The target is an arginine repressor from Planctomycetota, a member of a family of bacterial proteins that regulate arginine metabolism. The sequence used here may cover just one domain.

Target sequence: MAATKVQRHRAIARLIAGAELHSQHELQRELAAQGIRTTQATLSRDLAELGVLKGAGGYRLQDGTPEPSGDALDALARRLLAGVEQAGNLVVLHTPPGQASALAVQLDRSSMRGVVGTIAGDDCVFVATRTASNAKELVRRLTVAASPARRKATA

The starting design is a 63-residue minibinder with three helices: SRFRRYRSAESRRYARRIYEFMLEQGRRAGMAERLDEEVVERMLESARRNGSFDRLVARLRAS

Modelled complex:
Amino acid sequence: MAATKVQRHRAIARLIAGAELHSQHELQRELAAQGIRTTQATLSRDLAELGVLKGAGGYRLQDGTPEPSGDALDALARRLLAGVEQAGNLVVLHTPPGQASALAVQLDRSSMRGVVGTIAGDDCVFVATRTASNAKELVRRLTVAASPARRKATA
Amino acid sequence: SRFRRYRSAESRRYARRIYEFMLEQGRRAGMAERLDEEVVERMLESARRNGSFDRLVARLRAS
């Protein structure tokens, strides 16, 4: 009996979070080990729907989908982010002293759309984006993640 | 020079371009007083020491 899309997507997210996976074949094999059988075609569509990207470190999830890097970024933003500003294709993040590097590392690992990279000072992170629209999207994401109302919302 | 602490010509070129990008974006956004040369220089020096500069260069090379 084939796994539902929800079950399969949840398993994919967990596997990508727990291991460095570099091919659909590896991912398919790990899913099969969990009792979830799928085809390469189905898996390809699943990865696209989840917004999974493949980088030098293997598969990674984009925003809007649960992933360890995304969860870690949201958690750090909730705890550490003191301010967010846009300056064109630059997003300026403010943190308590000594905390900027940790946030920048999590941003680099999160595979956010259009993020070129980050520069961290002591209490400030500069995030360079490809377009101003990418910067605006990042500001919205981090503002939501840092919002106290989000912690009290129900699913 | 401003970038003398960067040991290779390649690193100095990246540092200069990143510096200019930050200043230009600050200027375009009306933030030139807050993102001035001194602020950007301090940011880049911190980034050189804490590894974030090397991470950015690696990403730029890979793109």
């Amino acid at each position: 009996m084939a796994a539902t899309k929800v079950q399969r997507h949840r398993a994919i997210a967990r596997l990508i979070a727990g291991a460095e996976l570099h091919s659909q074949h590896e991912l398919q094999r790990e899913l099969a080990a969990q009792g979830i059988r799928t085809t390469q075609a189905t898996l390809s569509r699943d990865l696209a729907e989840l917004g999974v990207l493949k980088g030098a470190g293997g598969y990674r999830l984009q925003d809007g989908t649960p992933e360890p890097s995304g969860d870690a970024l949201d958690a750090l933003a909730r705890r550490l982010l003191a301010g967010v500003e846009q300056a064109g294709n630059l997003v300026v993040l403010h943190t308590p002293p000594g905390q900027a590097s940790a946030l920048a590392v999590q941003l680099d690992r999160s595979s956010m759309r259009g993020v070129v990279g980050t520069i961290a000072g002591d209490d400030c992170v500069f995030v360079a984006t490809r377009t101003a629209s990418n910067a605006k999207e990042l500001v919205r994401r981090l503002t939501v993640a840092a919002s106290p109302a989000r912690r009290k919302a129900t699913a | 020079s401003r970038f003398r602490r960067y040991r290779s010509a390649e690193s100095r070129r990246y540092a200069r371009r990143i510096y200019e990008f930050m200043l230009e974006q600050g200027r375009r956004a009306g933030m030139a007083e807050r993102l001035d040369e001194e602020v950007v220089e301090r940011m880049l020096e911190s980034a050189r020491r804490n590894g974030s500069f090397d991470r950015l260069v690696a990403r730029l090379r890979a793109s």

The site is mostly strands and their connecting loops. It includes the target's Glu85 to Leu90, Val92, Val115 to Asp122, Phe126 and Ala128, with a neighboring helix carrying Asp108. All structures and binding outcomes here are computed, and none has been tested experimentally.

Each variant carries substitutions in the binder and is compared with the working design, the best one so far. Initially, that is the starting design.

What happens when I18Q, F21L, Q25K and V40A are made together?

Result: The combination is predicted to diminish binding sharply, and no reliable pose emerges. In the working design, binder Phe21 and Gln25 in the first helix rest against the target's Asn89 and Leu90, with Gln25 hydrogen bonding to the Asn89 backbone. Binder Ile18 and Val40 only graze the target. Lost nonpolar bulk may matter, but no substitution can be singled out.

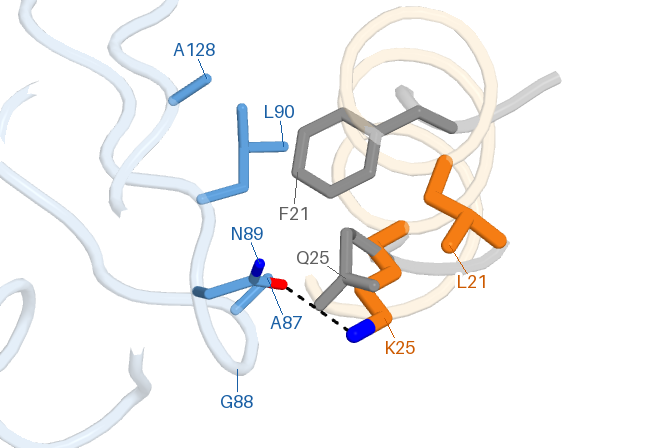
Q25K and F21L near target Ala87, Asn89, Leu90 and Ala128, with old side chains in gray, new ones in orange and target residues in blue. Only one of the repeated predictions is pictured each time, with dashes for its possible hydrogen bonds; some don't hold up in repeat predictions, and the text doesn't count them.

How do F21V, M43F, L44M and R59V fare?

Result: This set is also predicted to diminish binding greatly, leaving the placement uncertain. Binder Arg59, in the third helix, normally forms a salt bridge with target Asp108 and hydrogen bonds to the backbone of Asp108, Val115 and Val116. A valine side chain can do neither, though the other substitutions could contribute too.

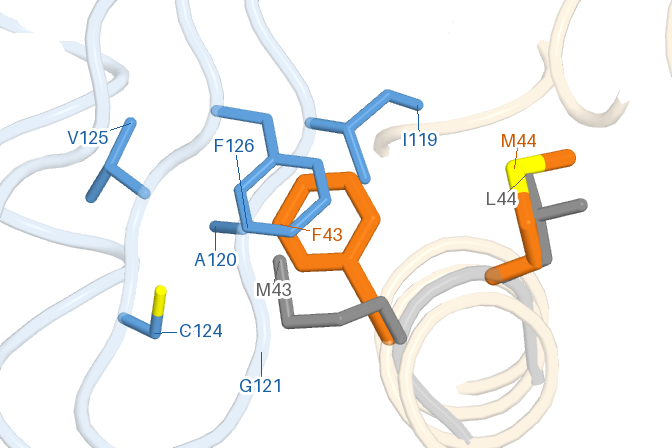
M43F and L44M, overlaid on the earlier pose, near target Ile119, Gly121, Cys124 and Phe126.

What does M43N do alone?

Result: Predicted binding is essentially unchanged. Binder Met43, in the second helix, lies across target Ile119, Gly121 and Cys124 to Phe126, while the shorter asparagine keeps only Gly121 and Phe126. Binder Met22 loses its contact with target Ile119, but binder Leu44 gains one and Ser52 settles against target Ala120, which may compensate. The substitution is not kept for now.

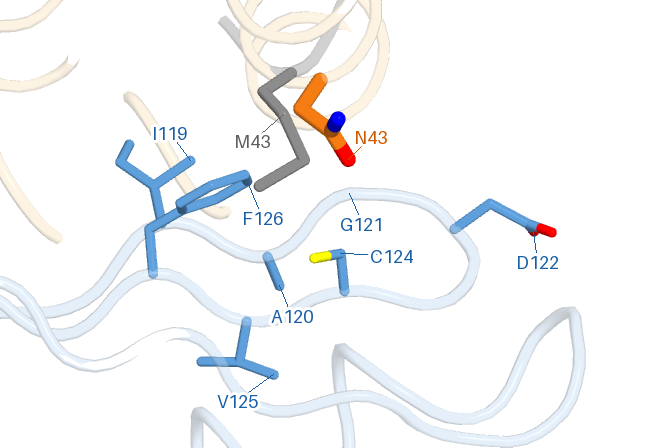
M43N beside target Ile119, Gly121, Cys124 and Phe126.

What about F21L with R59E?

Result: The pair is predicted to diminish binding severely, with no dependable pose. Leucine offers less surface than the ring that lay on target Asn89, Leu90 and Ala128. Glutamate brings a negative charge to a position facing target Asp108 and backbone carbonyls. Either could be responsible.

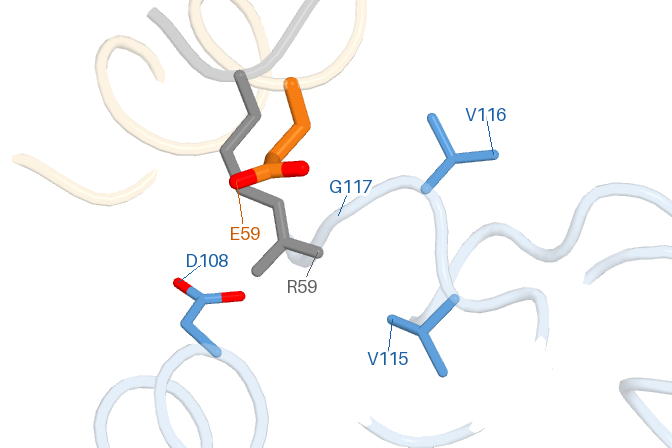
R59E, overlaid on the earlier pose, near target Asp108 and Val115 to Gly117.

Where do F21H, M43L, S52L and R55E lead?

Result: They are predicted to diminish binding heavily, and the binder cannot be placed with confidence. Two substitutions remove polar partners in the third helix: Ser52 hydrogen bonds to the backbone of target Ala120, and Arg55 pairs with target Asp108. Charge reversal at 55 is a plausible cause, but is not isolated.

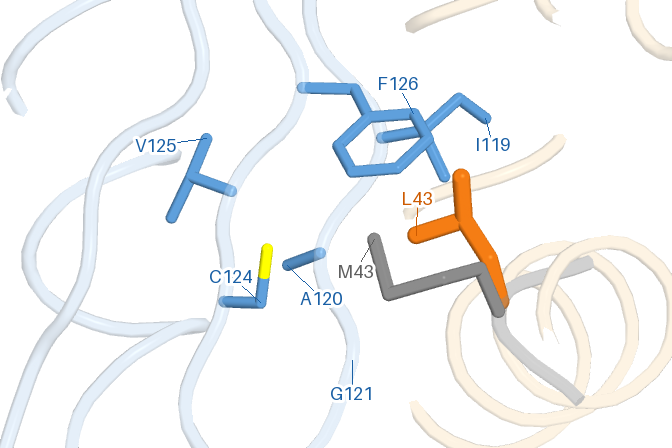
M43L, overlaid on the earlier pose, near target Ile119, Gly121 and Phe126.

What is the effect of M31W, M43Q, F53R and R59N?

Result: A large drop in binding is predicted, again without a trustworthy pose. Binder Met31, in a loop, normally lies on target Glu85 and Ala87. Phe53 scarcely meets the target and may instead support the binder's own core, where arginine would fit poorly. Arg59 is also gone, so several explanations remain open.

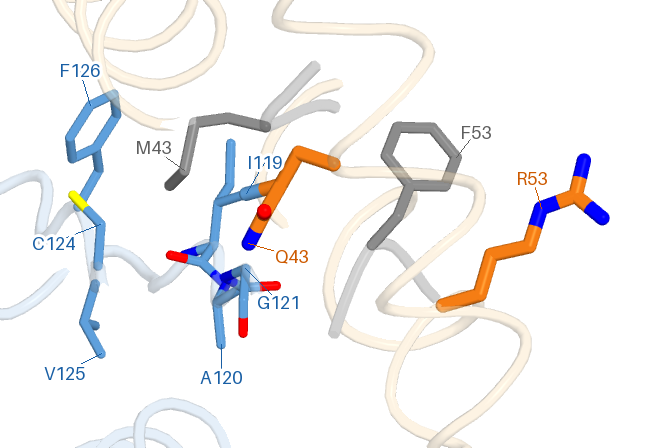
M43Q and F53R near target Ile119, Gly121 and Phe126.

How does the single substitution R55K compare?

Result: It is predicted to diminish binding drastically, and no convincing pose remains. Lysine keeps the positive charge that binder Arg55 presents to target Asp108, so charge alone appears insufficient. Arginine's longer reach and flat, branched tip may suit this salt bridge better.

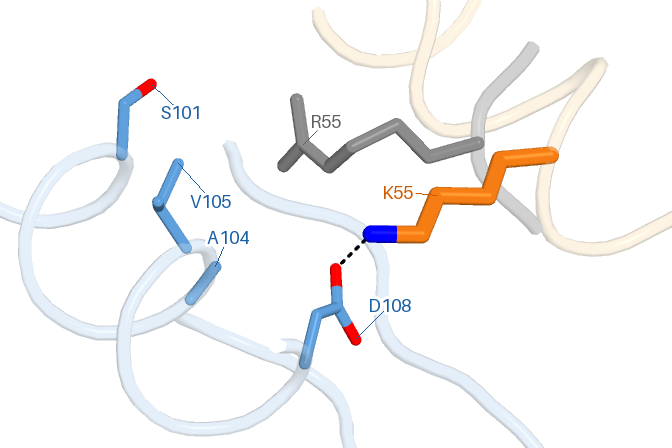
R55K near target Ser101, Ala104, Val105 and Asp108.

What does L44P do?

Result: Proline here is predicted to diminish binding greatly, with no settled pose. Binder Leu44 only brushes target Ile119, so lost contact explains little. More likely, proline disrupts the second helix, since it cannot donate a helical backbone hydrogen bond.

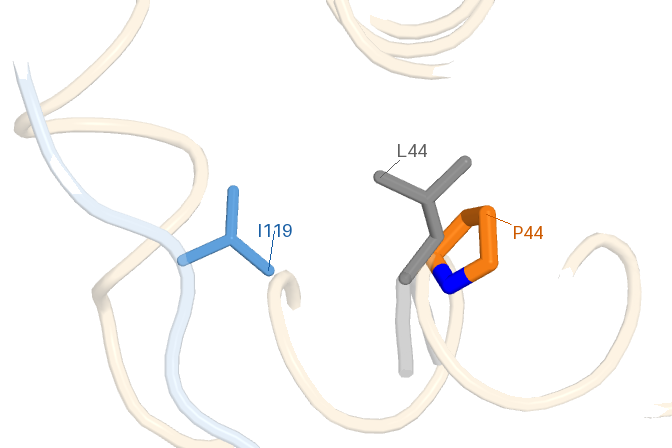
L44P, overlaid on the earlier pose, beside target Ile119.

How does the binder respond to I18L, S52Y, L56T and R59L?

Result: Predicted binding falls steeply, and the pose becomes uncertain. Binder Leu56 normally covers target Gly117 and Ile119, flanked by the hydrogen bonds of Ser52 and Arg59. Changing all three alters much of the third helix's binding face, so their effects cannot be separated.

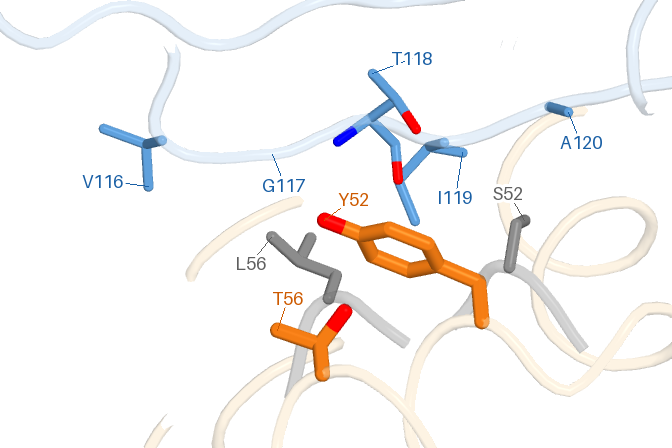
S52Y and L56T, overlaid on the earlier pose, along target Val116 to Ala120.

What happens with V40F?

Result: This substitution is predicted to diminish binding sharply, leaving no reliable pose. Binder Val40, in the second helix, sits at the edge of contact with target Phe126. A rigid aromatic ring may be too large for the space, crowding either the target or the binder's own helices.

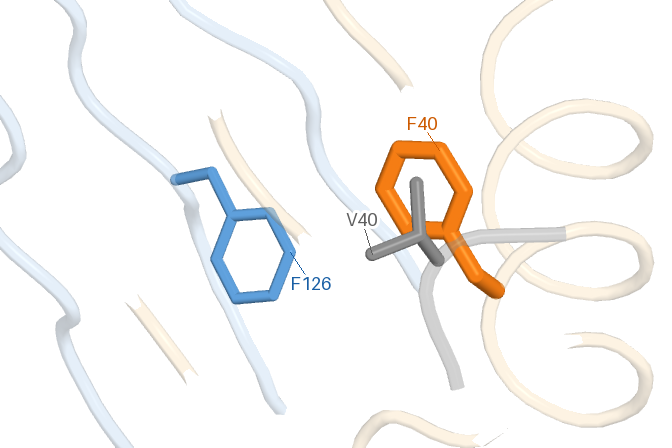
V40F beside target Phe126.

And V40I together with M43N?

Result: The pair is predicted to boost binding and becomes the working design. Binder Ile40 now rests on target Phe126, as does Asn43, while binder Leu44 and Ser52 gain contact with target Ile119 and Ala120, respectively. Since M43N alone is neutral, isoleucine's extra carbon probably helps by closing a small gap, though it may need Asn43 beside it.

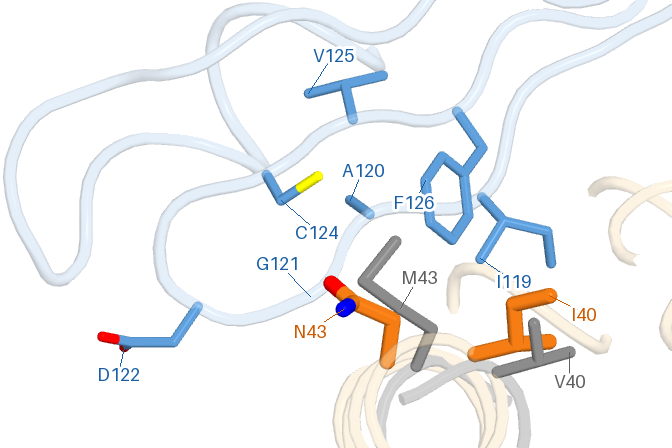
V40I and M43N near target Ile119, Gly121 and Phe126.

What does M31Y change?

Result: Tyrosine is predicted to boost binding, and it joins the working design. It keeps methionine's contacts with target Glu85 and Ala87, adds a hydrogen bond to Glu85 and reaches Val92. A ring with a polar tip seems to suit this mixed surface, even though binder Met22, Gln25 and Leu35 lose contact with target Ile119, Ala87 and Val92, respectively.

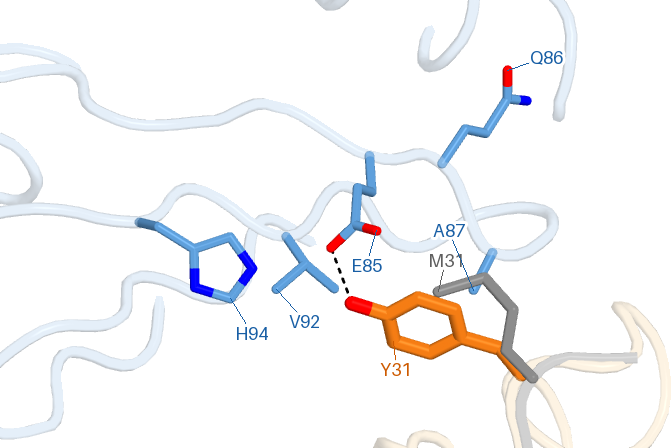
M31Y near target Glu85, Ala87, Val92 and His94.

How do F21W and R59E perform together?

Result: They are predicted to diminish binding greatly. Binder Trp21 touches the same target residues as phenylalanine, although Gln25 no longer rests on target Asn89. Glu59 loses the salt bridge and backbone hydrogen bonds, and only skims target Val116. That makes R59E the likelier cause, without clearing tryptophan.

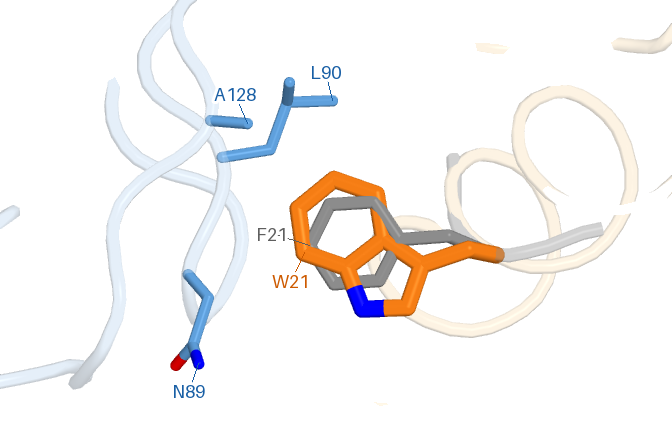
F21W near target Asn89, Leu90 and Ala128, with the old binder overlaid on the new pose.

What comes of Y6F, M22F, Y31M and L56M?

Result: Together they are predicted to boost binding, and all four enter the working design. Binder Phe22 adds target Ile119 to its contacts with Leu90 and Phe126, while Met56 adds target Thr118 to Gly117 and Ile119. Binder Ala47 also gains a backbone hydrogen bond with target Ala120, and Leu35 and Ile40 pick up contact with target Val92 and Phe126.

Position 6 has no steady contact either way. Returning to Met31 gives up the hydrogen bond to target Glu85, and binder Arg59 loses its salt bridge. Fuller coverage of the nonpolar strand surface may outweigh these losses, but the credit belongs to the group.

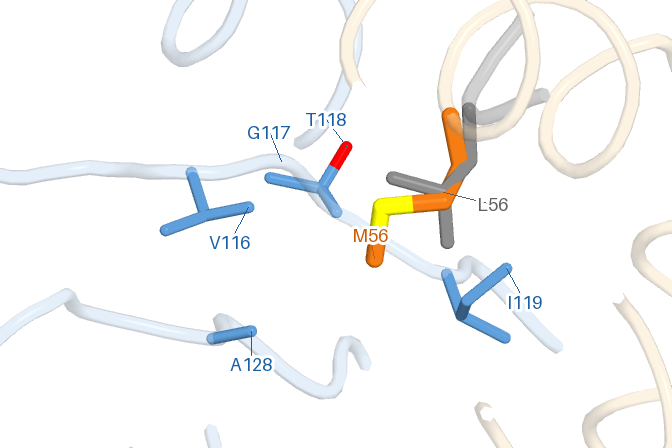
L56M near target Gly117, Thr118 and Ile119.

What about Q25H and V39L?

Result: This pair is predicted to diminish binding. Binder His25 still lies against target Asn89 and Leu90, but lacks glutamine's hydrogen bond to the Asn89 backbone. Binder Leu39 gains contact with target Phe126, and Ile18 with target Ile119. The lost bond may count for more than the added packing, though neither substitution is tested alone.

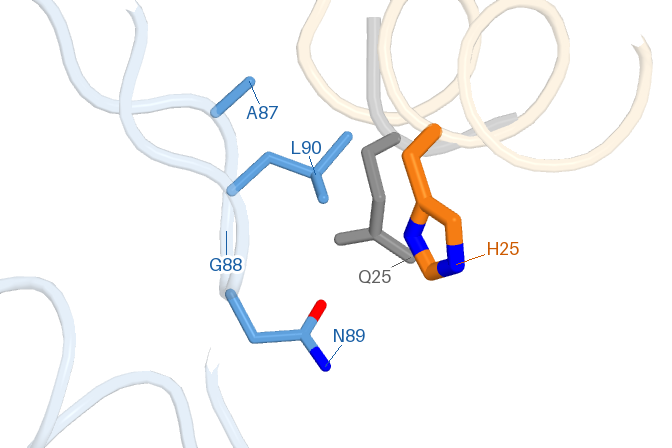
Q25H beside target Ala87 to Leu90.

How does N43T compare?

Result: Predicted binding holds about steady, so the working design keeps Asn43, which by now hydrogen bonds to the backbone of target Ile119. Threonine gives up that bond, keeps target Phe126 and adds Cys124, while binder Ile40 slips off Phe126. The gains and losses seem to balance.

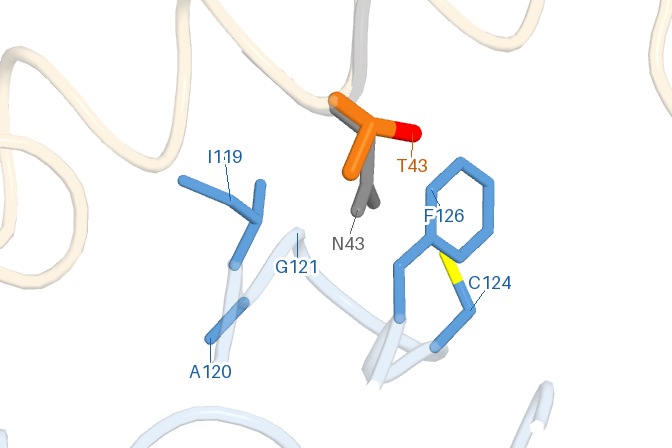
N43T near target Ile119, Cys124 and Phe126, with the old binder overlaid on the new pose.

What follows from Q25L, N43S, A47G and R55L?

Result: The set is predicted to diminish binding severely, and the pose shifts. Binder Leu25 loses the hydrogen bond to target Asn89, Gly47 loses steady contact, and Leu55 touches target Asp108 and Arg109 without a salt bridge. Ser43 bonds to the backbone of target Ala120, but binder Phe22 slides off target Leu90 and Phe126. Removing several anchors at once probably allows the movement.

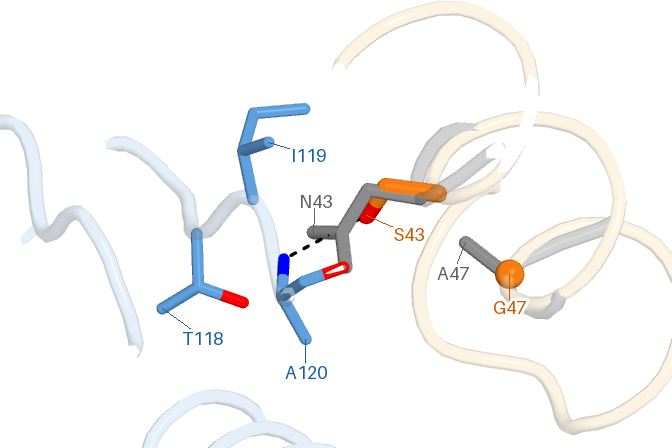
N43S and A47G near target Thr118 to Ala120, with the old binder overlaid on the new pose.

What is the effect of Q25Y with I40Q?

Result: This variant is predicted to diminish binding greatly, with no credible pose. Tyrosine replaces the binder amide that bonds to target Asn89, and glutamine puts a polar group where isoleucine meets target Phe126. Either mismatch could account for the decline.

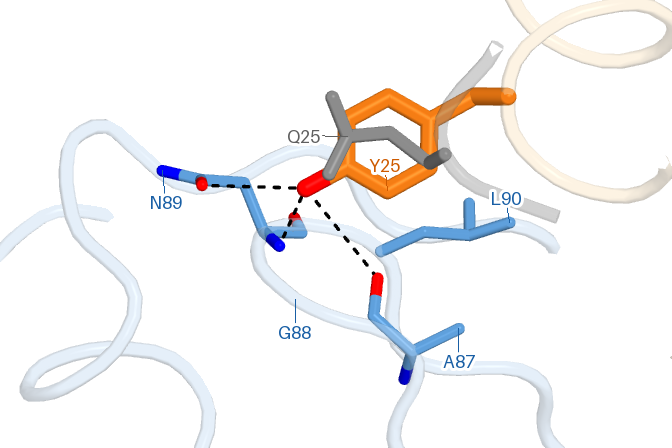
Q25Y beside target Ala87 to Leu90.

The best design overall carries Y6F, M22F, V40I, M43N and L56M. It has a confidently modelled interface and is predicted to bind far better than the starting design.

Final sequence: SRFRRFRSAESRRYARRIYEFFLEQGRRAGMAERLDEEVIERNLESARRNGSFDRMVARLRAS

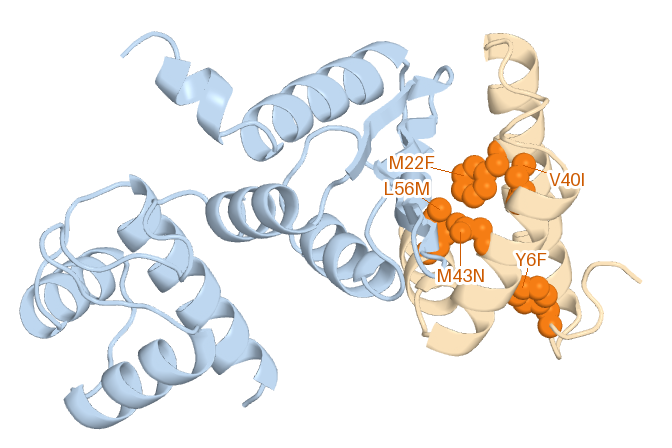
The final complex, with the target in pale blue, the binder in pale orange and side chains that differ from the start as orange spheres.

For this target, the predictions favor a well-fitted nonpolar center. Binder Phe22, Leu35, Ile40, Leu44, Ala47 and Met56 cover the surface around target Leu90, Val92, Ile119 and Phe126, with Phe21 alongside on Asn89 and Ala128. Size appears to matter at binder position 40, where isoleucine is favored and phenylalanine is not. Position 43 is more forgiving, accepting methionine, asparagine or threonine in the designs compared. Position 31 can hold methionine, although tyrosine does better in the one direct comparison.

Around that center, the predictions favor specific polar partners: binder Arg55 for target Asp108, Arg34 for target Glu85, and Gln25, Ser52 and Arg59 for the target's exposed backbone. Every variant that replaces Phe21, Gln25 or Arg59 fares worse, though always alongside other substitutions. The clearest things to avoid, each predicted to be costly alone, are lysine at 55, phenylalanine at 40 and proline at 44.